# Side-chain substitutions in a nanobody designed against a bacterial nuclear transport factor 2 family protein

The target, a bacterial protein of the nuclear transport factor 2 family, has the sequence: MTALDDLLATEAIRLLKARYFRAMDTKDWNLLADVFCEDAFCDYTQAMTDPATPPPSGAAQAEGEHLLQGRAAIIAYISAGLTPLRSVHQGFMPEITVTGPDTASAIWPMADRLTLPPDSPVAEIHGYGHYHETYRKVAGQWKIATLRLTRLRVAHVPG

The starting nanobody has the sequence: QVQLVESGGGLVQAGGSLRLSCAASGFDFLLGTMRWYRQAPGKEREWVAAIEWLGGATYYADSVKGRFTISRDNAKNTVYLQMNSLKPEDTAVYYCNVEVLHLGSGWWDYWGQGTQVTVSA

Predicted starting complex, target first:
Amino acid sequence: MTALDDLLATEAIRLLKARYFRAMDTKDWNLLADVFCEDAFCDYTQAMTDPATPPPSGAAQAEGEHLLQGRAAIIAYISAGLTPLRSVHQGFMPEITVTGPDTASAIWPMADRLTLPPDSPVAEIHGYGHYHETYRKVAGQWKIATLRLTRLRVAHVPG
Amino acid sequence: QVQLVESGGGLVQAGGSLRLSCAASGFDFLLGTMRWYRQAPGKEREWVAAIEWLGGATYYADSVKGRFTISRDNAKNTVYLQMNSLKPEDTAVYYCNVEVLHLGSGWWDYWGQGTQVTVSA
């Protein structure tokens, strides 16, 4: 691979992730589906967990419902979770590594703001953390192959 | 503490109807995704229906679509499962489940004790 090939892949991956954010926040589920590999995997198990907040006693972690295998499951999960919300997801300068002619990885600093419906016990949820992603080039187009969202902070605004 | 109490089970003839209730307490009801599961003797627990948090969409297993309706009453903190056109294959213990967002702690599962539904031929 040449340095030019790496730069072109890096730019394509930046554009791909921008489409991911725009698709979620405008609820364009067809566009969102187009950014994922058919066999993509997403781990959202930590999406609402502040690492400084202890778990509740006597409960089981809801892990399986937040591990999504396959594009159809990922879109169903994201659309079901975001449809009642007004959301803003923003990514910041990423660390992108091209690992082969058709493979890459990235870490994206990110923040989100979720506005809940009126009369909710919480008005807003704010999350801060990182997307940890891998990518594959499929039929000449870069797609998200795996995604894991981790948090440094999750805060809320009372309703 | 989270509590889920199911009621409304019983014996019914095939083709009949029952309405199950799940009274919920100990969490912010709108922050819960409410589900019904069932378990027949000798079988694994299977998902039946769900109603998403914040008054969101409803979903059904293929085996119950068109016959069962999940609904919620936010004023009473209660989830219902209306079961119509019951078949002997619907015989099971029905469990209420909630996946609750505990702010800052993430999503956590809680289960009720179950209510028996028996459908006679």
């Amino acid at each position: 691979m040449t340095a030019l090939d790496d730069l072109l892949a890096t730019e394509a991956i930046r554009l791909l992730k921008a489409r991911y954010f725009r698709a979620m926040d405008t609820k364009d589920w067809n566009l969102l589906a187009d950014v994922f590999c058919e066999d993509a995997f997403c781990d959202y198990t930590q999406a609402m967990t502040d690492p400084a907040t202890p778990p509740p006693s006597g409960a089981a972690q809801a892990e399986g419902e937040h591990l999504l295998q396959g594009r159809a499951a990922i879109i169903a999960y994201i659309s079901a979770g975001l449809t009642p919300l007004r959301s803003v997801h923003q990514g910041f300068m990423p660390e992108i590594t091209v690992t082969g002619p058709d493979t890459a990885s990235a870490i994206w600093p990110m923040a989100d703001r979720l506005t809940l419906p009126p009369d909710s016990p919480v008005a807003e949820i704010h999350g801060y953390g990182h997307y940890h992603e891998t990518y594959r080039k499929v039929a000449g187009q870069w797609k998200i192959a795996t995604l894991r969202l981790t948090r440094l902070r999750v805060a809320h605004v009372p309703g | 503490q989270v509590q889920l109490v199911e009621s409304g089970g019983g014996l019914v003839q095939a083709g009949g109807s029952l309405r199950l209730s799940c009274a919920a307490s100990g969490f912010d009801f709108l922050l819960g995704t409410m589900r019904w599961y069932r378990q027949a003797p000798g079988k694994e627990r299977e998902w039946v229906a769900a109603i998403e948090w914040l008054g969101g969409a409803t979903y059904y297993a293929d085996s119950v679509k068109g016959r069962f309706t999940i609904s919620r009453d936010n004023a009473k903190n209660t989830v219902y499962l209306q079961m119509n056109s019951l078949k002997p294959e619907d015989t099971a213990v029905y469990y209420c489940n909630v996946e609750v967002l505990h702010l800052g702690s993430g999503w956590w599962d809680y289960w009720g004790q179950g209510t028996q539904v028996t459908v006679s031929a």

Numbering is sequential along each chain and follows no antibody scheme. The site consists mostly of loops rich in proline and alanine. The binder's CDR3 follows the target from M48 to H66 and also reaches V122 and H156. CDR2 meets target A80, P84, L85, L116 and P117, while CDR1 rests against target P121. The target's acidic E65 forms a salt bridge with binder R35 and lies near binder E99 and D109.

All structures and effects on binding are computed, and none has been tested experimentally. Each round modifies the running best, initially the starting nanobody.

## 1. L31W + L103Q

The predicted effect of L31W + L103Q on binding is strongly negative. In the starting design, binder L31 touches target P121, and L103 lies against target V122 and H156. The variant cannot be placed reliably on the target. Either the bulky indole or the polar amide could be responsible, and neither is kept.

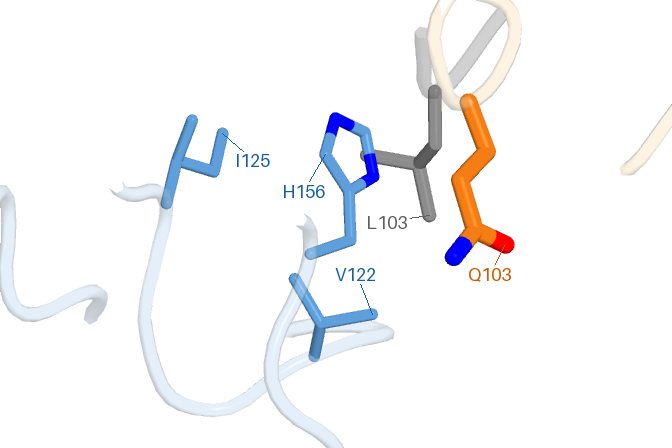
L103Q beside target V122, I125 and H156, with the old side chain in gray, the new one in orange and target residues in blue. Only one of the repeated predictions is pictured each time, with dashes for its possible hydrogen bonds; the text goes by what most predictions agree on, which may be fewer bonds.

## 2. Y110F

What Y110F does to predicted binding is weaken it. The CDR3 ring still contacts target A59 without its hydroxyl, but binder W107 loses a backbone hydrogen bond to target A62. The hydroxyl may help position the loop indirectly, and Y110 stays.

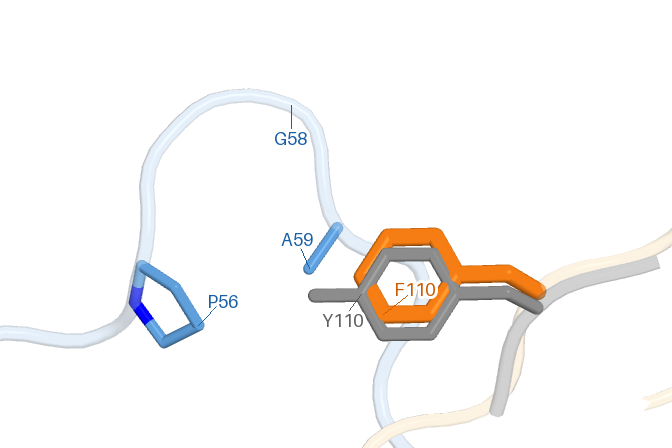
Y110F with target P56, G58 and A59.

## 3. L54S

L54S merits a look because it is expected to impair binding. In CDR2, L54 fits against target P84, L116 and P117, whereas serine makes no lasting contact. Binder S105 gains a backbone hydrogen bond to target T49, apparently too little to offset uncovering this nonpolar patch. Leucine is retained.

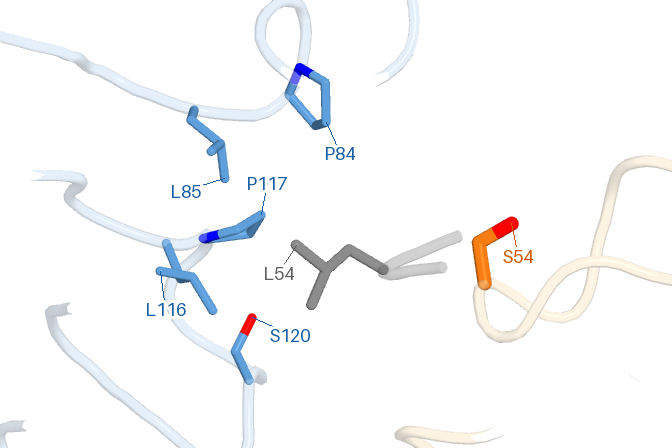
L54S with target P84, L85, L116 and P117.

## 4. L101W

The computed effect of L101W on binding is strongly negative. L101 in CDR3 leans on target M48, and with tryptophan no dependable binding mode emerges. The rigid indole probably needs more room than this position offers, and the running best is unchanged.

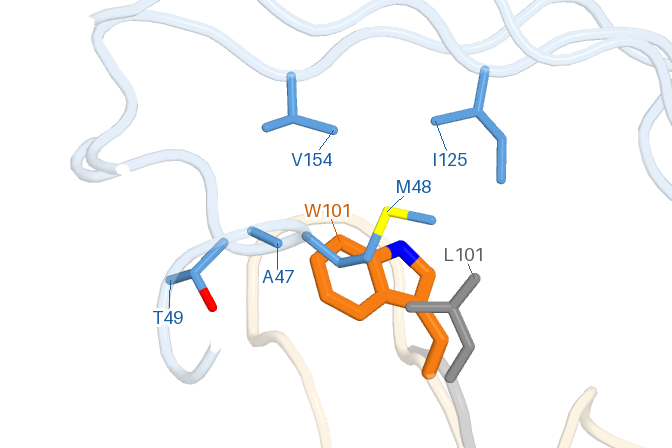
L101W, laid onto the earlier design's pose, with target M48, T49, I125 and V154.

## 5. E99D + D109S

What E99D + D109S does to modelled binding is strengthen it. Both original CDR3 residues hold a negative charge near target E65. S109 removes its charge while keeping the backbone hydrogen bond to target A60 and the contact with A62. The shorter D99 gives up packing against target A62 and H66 and withdraws from E65, but still hydrogen-bonds to H66. Binder S105 also gains a backbone hydrogen bond to target T49.

Reduced repulsion is a plausible explanation, although neither substitution can be credited alone. The pair is carried forward as the running best.

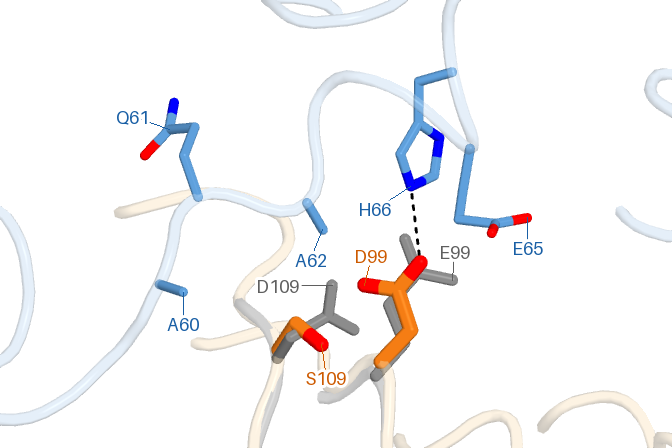
E99D + D109S with target A60, A62, E65 and H66.

## 6. L31Y

L31Y is of interest because it is predicted to impair binding severely. Tyrosine preserves the contact with target P121, yet binder D28 parts from that proline, and binder E52 and W53 lose target A80 and L85, respectively. Accommodating the phenol may displace both CDR1 and CDR2. L31 stays.

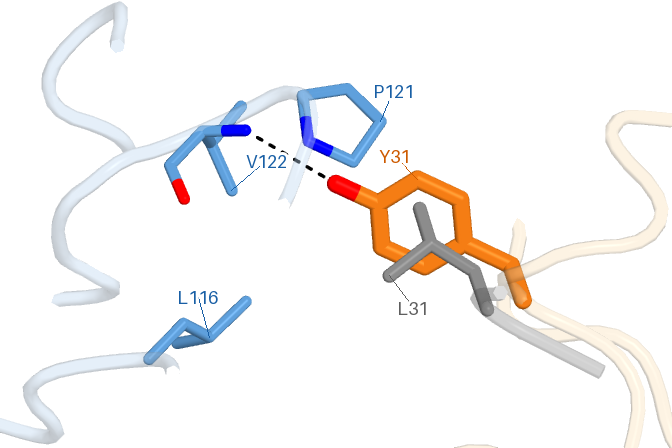
L31Y with target L116, P121 and V122.

## 7. H102Y

The expected effect of H102Y on binding is negative. Either ring lies against target P56, and binder L103 now reaches target I125. However, binder L54 loses target P117, and the hydrogen bonds from binder D99 to target H66 and from binder S105 to target T49 disappear. The larger ring seems to shift CDR3 at a net cost, and it is not kept.

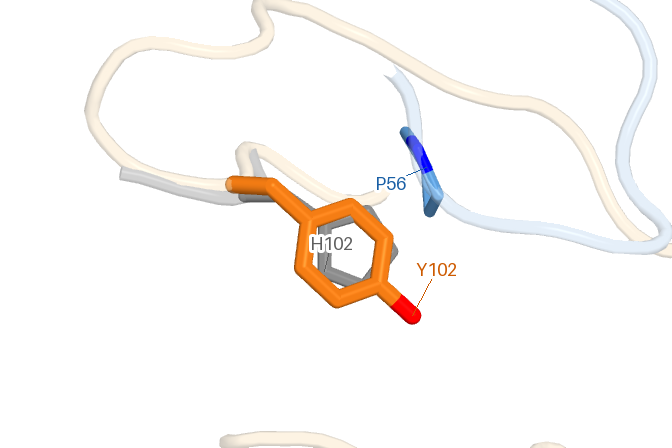
H102Y with target P56.

## 8. L31F + D99K

What L31F + D99K does to predicted binding is leave it about as it is. F31 touches target L116 as well as P121. K99 exchanges the hydrogen bond to target H66 for a salt bridge with E65 and packing against A62 and H66. Meanwhile, binder S105 loses its bond to target T49, and binder S109 its contact with target A62. Gains and losses may cancel, or one substitution may mask the other. Neither is adopted.

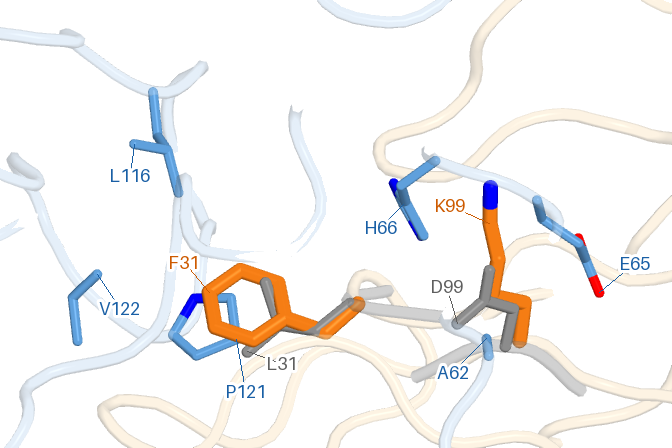
L31F + D99K with target A62, E65, H66, L116 and P121.

## 9. D99T

D99T is worth examining because it leaves computed binding essentially unmoved. Threonine contacts and hydrogen-bonds to target E65 in place of H66, while binder S109 loses touch with target A62. Position 99 thus appears not to require a charge. The running best keeps D99.

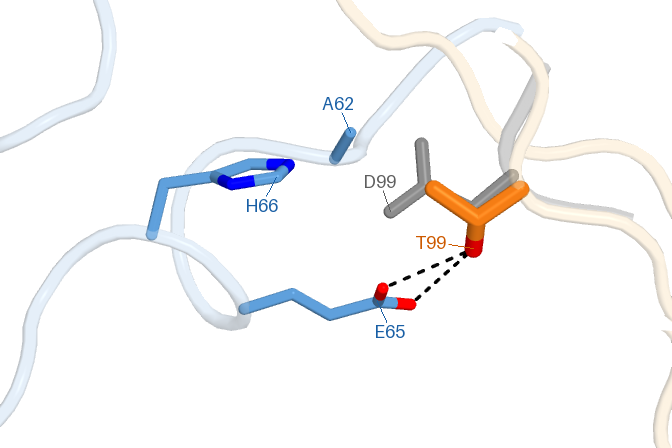
D99T with target A62, E65 and H66.

## 10. W107Q

The modelled effect of W107Q on binding is strongly negative. The CDR3 indole rests against target M48 and H66, and the glutamine variant finds no convincing position on the target. A flexible amide probably cannot replace that broad aromatic surface. W107 remains.

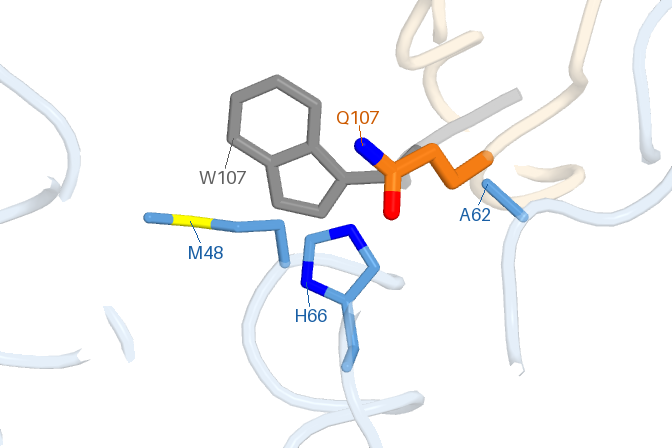
W107Q, laid onto the earlier design's pose, with target M48, A62 and H66.

## 11. L103R

What L103R does to expected binding is weaken it greatly. Leucine contacts target V122 and H156, whereas arginine leaves the complex poorly defined and is discarded. Together with round 1, this suggests that the position needs a compact nonpolar side chain, though only the present round isolates it.

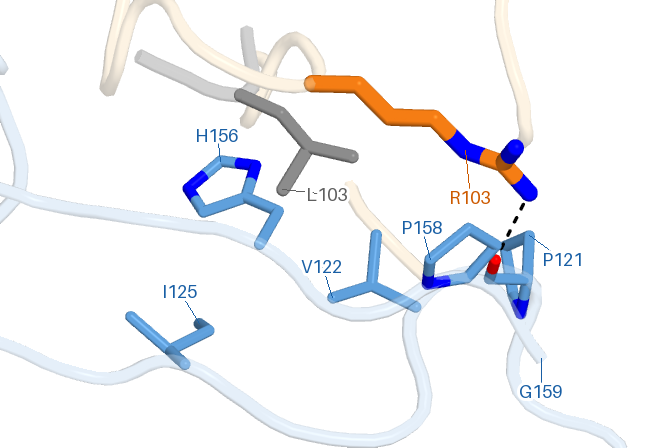
L103R with target V122, I125, H156 and P158.

## 12. D28E

D28E merits attention because it is predicted to improve binding. This CDR1 residue keeps its charge and its contact with target P121. The extra methylene may fit the proline ring better, but the contacts do not explain the gain: the only other change brings binder D99 near the like charge of target E65. E28 joins D99 and S109 in the running best.

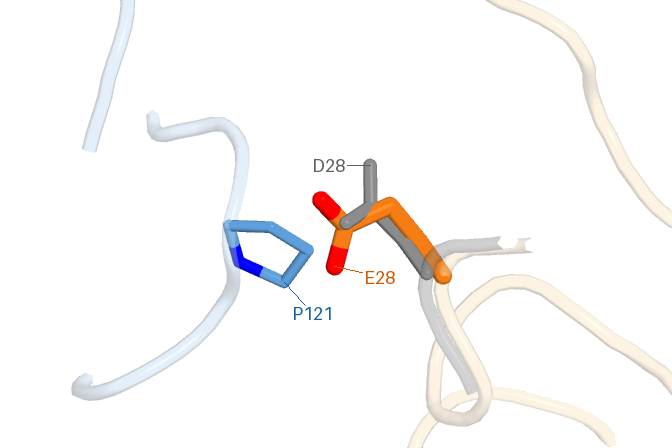
D28E with target P121.

## 13. Y110V

The predicted effect of Y110V on binding is strongly negative. Tyrosine lies against target A59, and the valine variant has no reliable placement. Since phenylalanine keeps that contact at a smaller cost in round 2, both ring and hydroxyl probably contribute. Y110 is retained.

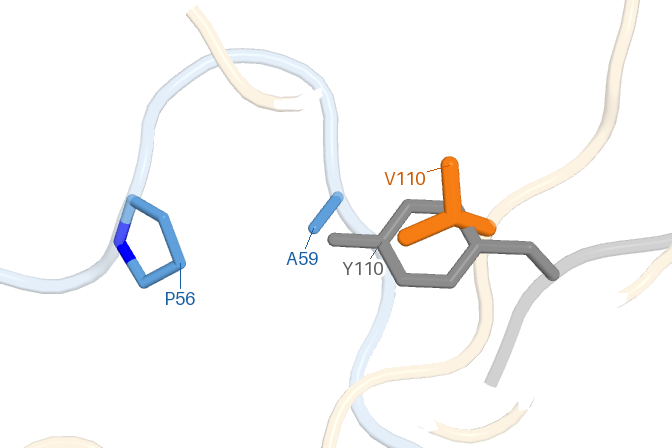
Y110V with target P56 and A59.

## 14. S105L + Y110L

What S105L + Y110L does to computed binding is weaken it sharply. In the running best, S105 makes a backbone hydrogen bond to target T49 and also bonds to the backbone of target P54. The leucines remove both the serine hydroxyl and the ring beside target A59, and the bound arrangement becomes uncertain. Losing the ring might suffice, so the cost of S105L is unknown. Neither is kept.

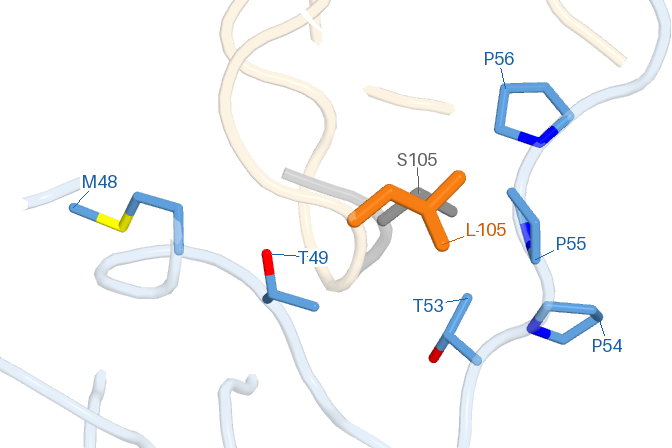
S105L with target T49, T53, P54 and P55.

## 15. G106H + Y110Q

G106H + Y110Q deserves a look because it is expected to impair binding greatly. G106 shares a backbone hydrogen bond with target M48, and Y110 contacts target A59, but the variant yields no trustworthy complex. Histidine may strain a loop conformation suited to glycine, although loss of the tyrosine could again account for the result. The running best stands.

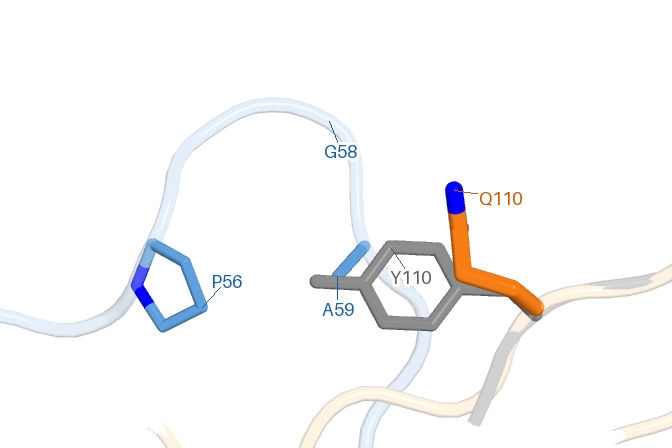
Y110Q, laid onto the earlier design's pose, with target P56, G58 and A59.

## The resulting design and the target's preferences

The best design overall carries D28E + E99D + D109S: QVQLVESGGGLVQAGGSLRLSCAASGFEFLLGTMRWYRQAPGKEREWVAAIEWLGGATYYADSVKGRFTISRDNAKNTVYLQMNSLKPEDTAVYYCNVDVLHLGSGWWSYWGQGTQVTVSA

Its predicted binding is far better than that of the starting nanobody, with moderate confidence in the modelled interface. Binder W53 now hydrogen-bonds to the backbone of target G81, while the salt bridge from binder R35 to target E65 is no longer seen.

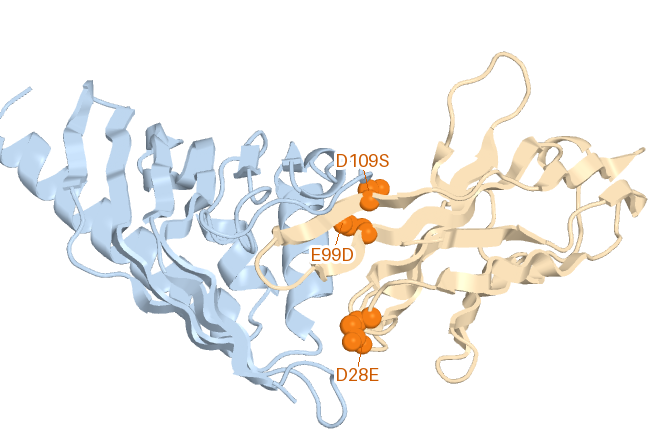
The final complex, with the target in pale blue, the binder in pale orange and the side chains that differ from the start as orange spheres.

The predictions favor a binder that meets this target's nonpolar surface with side chains of closely matched size. Leucine suits binder position 54 against target P84, L116 and P117, position 101 against M48, and position 103 against V122 and H156. Among the binder's rings, tryptophan is preferred at 107, tyrosine at 110 and histidine at 102. Binder W108 and the hydrogen-bonding stretch from G104 to G106 also line the interface, though none is varied alone.

The predictions further favor glutamate at binder position 28 and less negative charge near target E65, as in D99 with S109, while position 99 also tolerates threonine. They disfavor tyrosine at 31 or 102, tryptophan at 101, polar replacements at 54, 103 or 107, and loss of the aromatic ring at 110.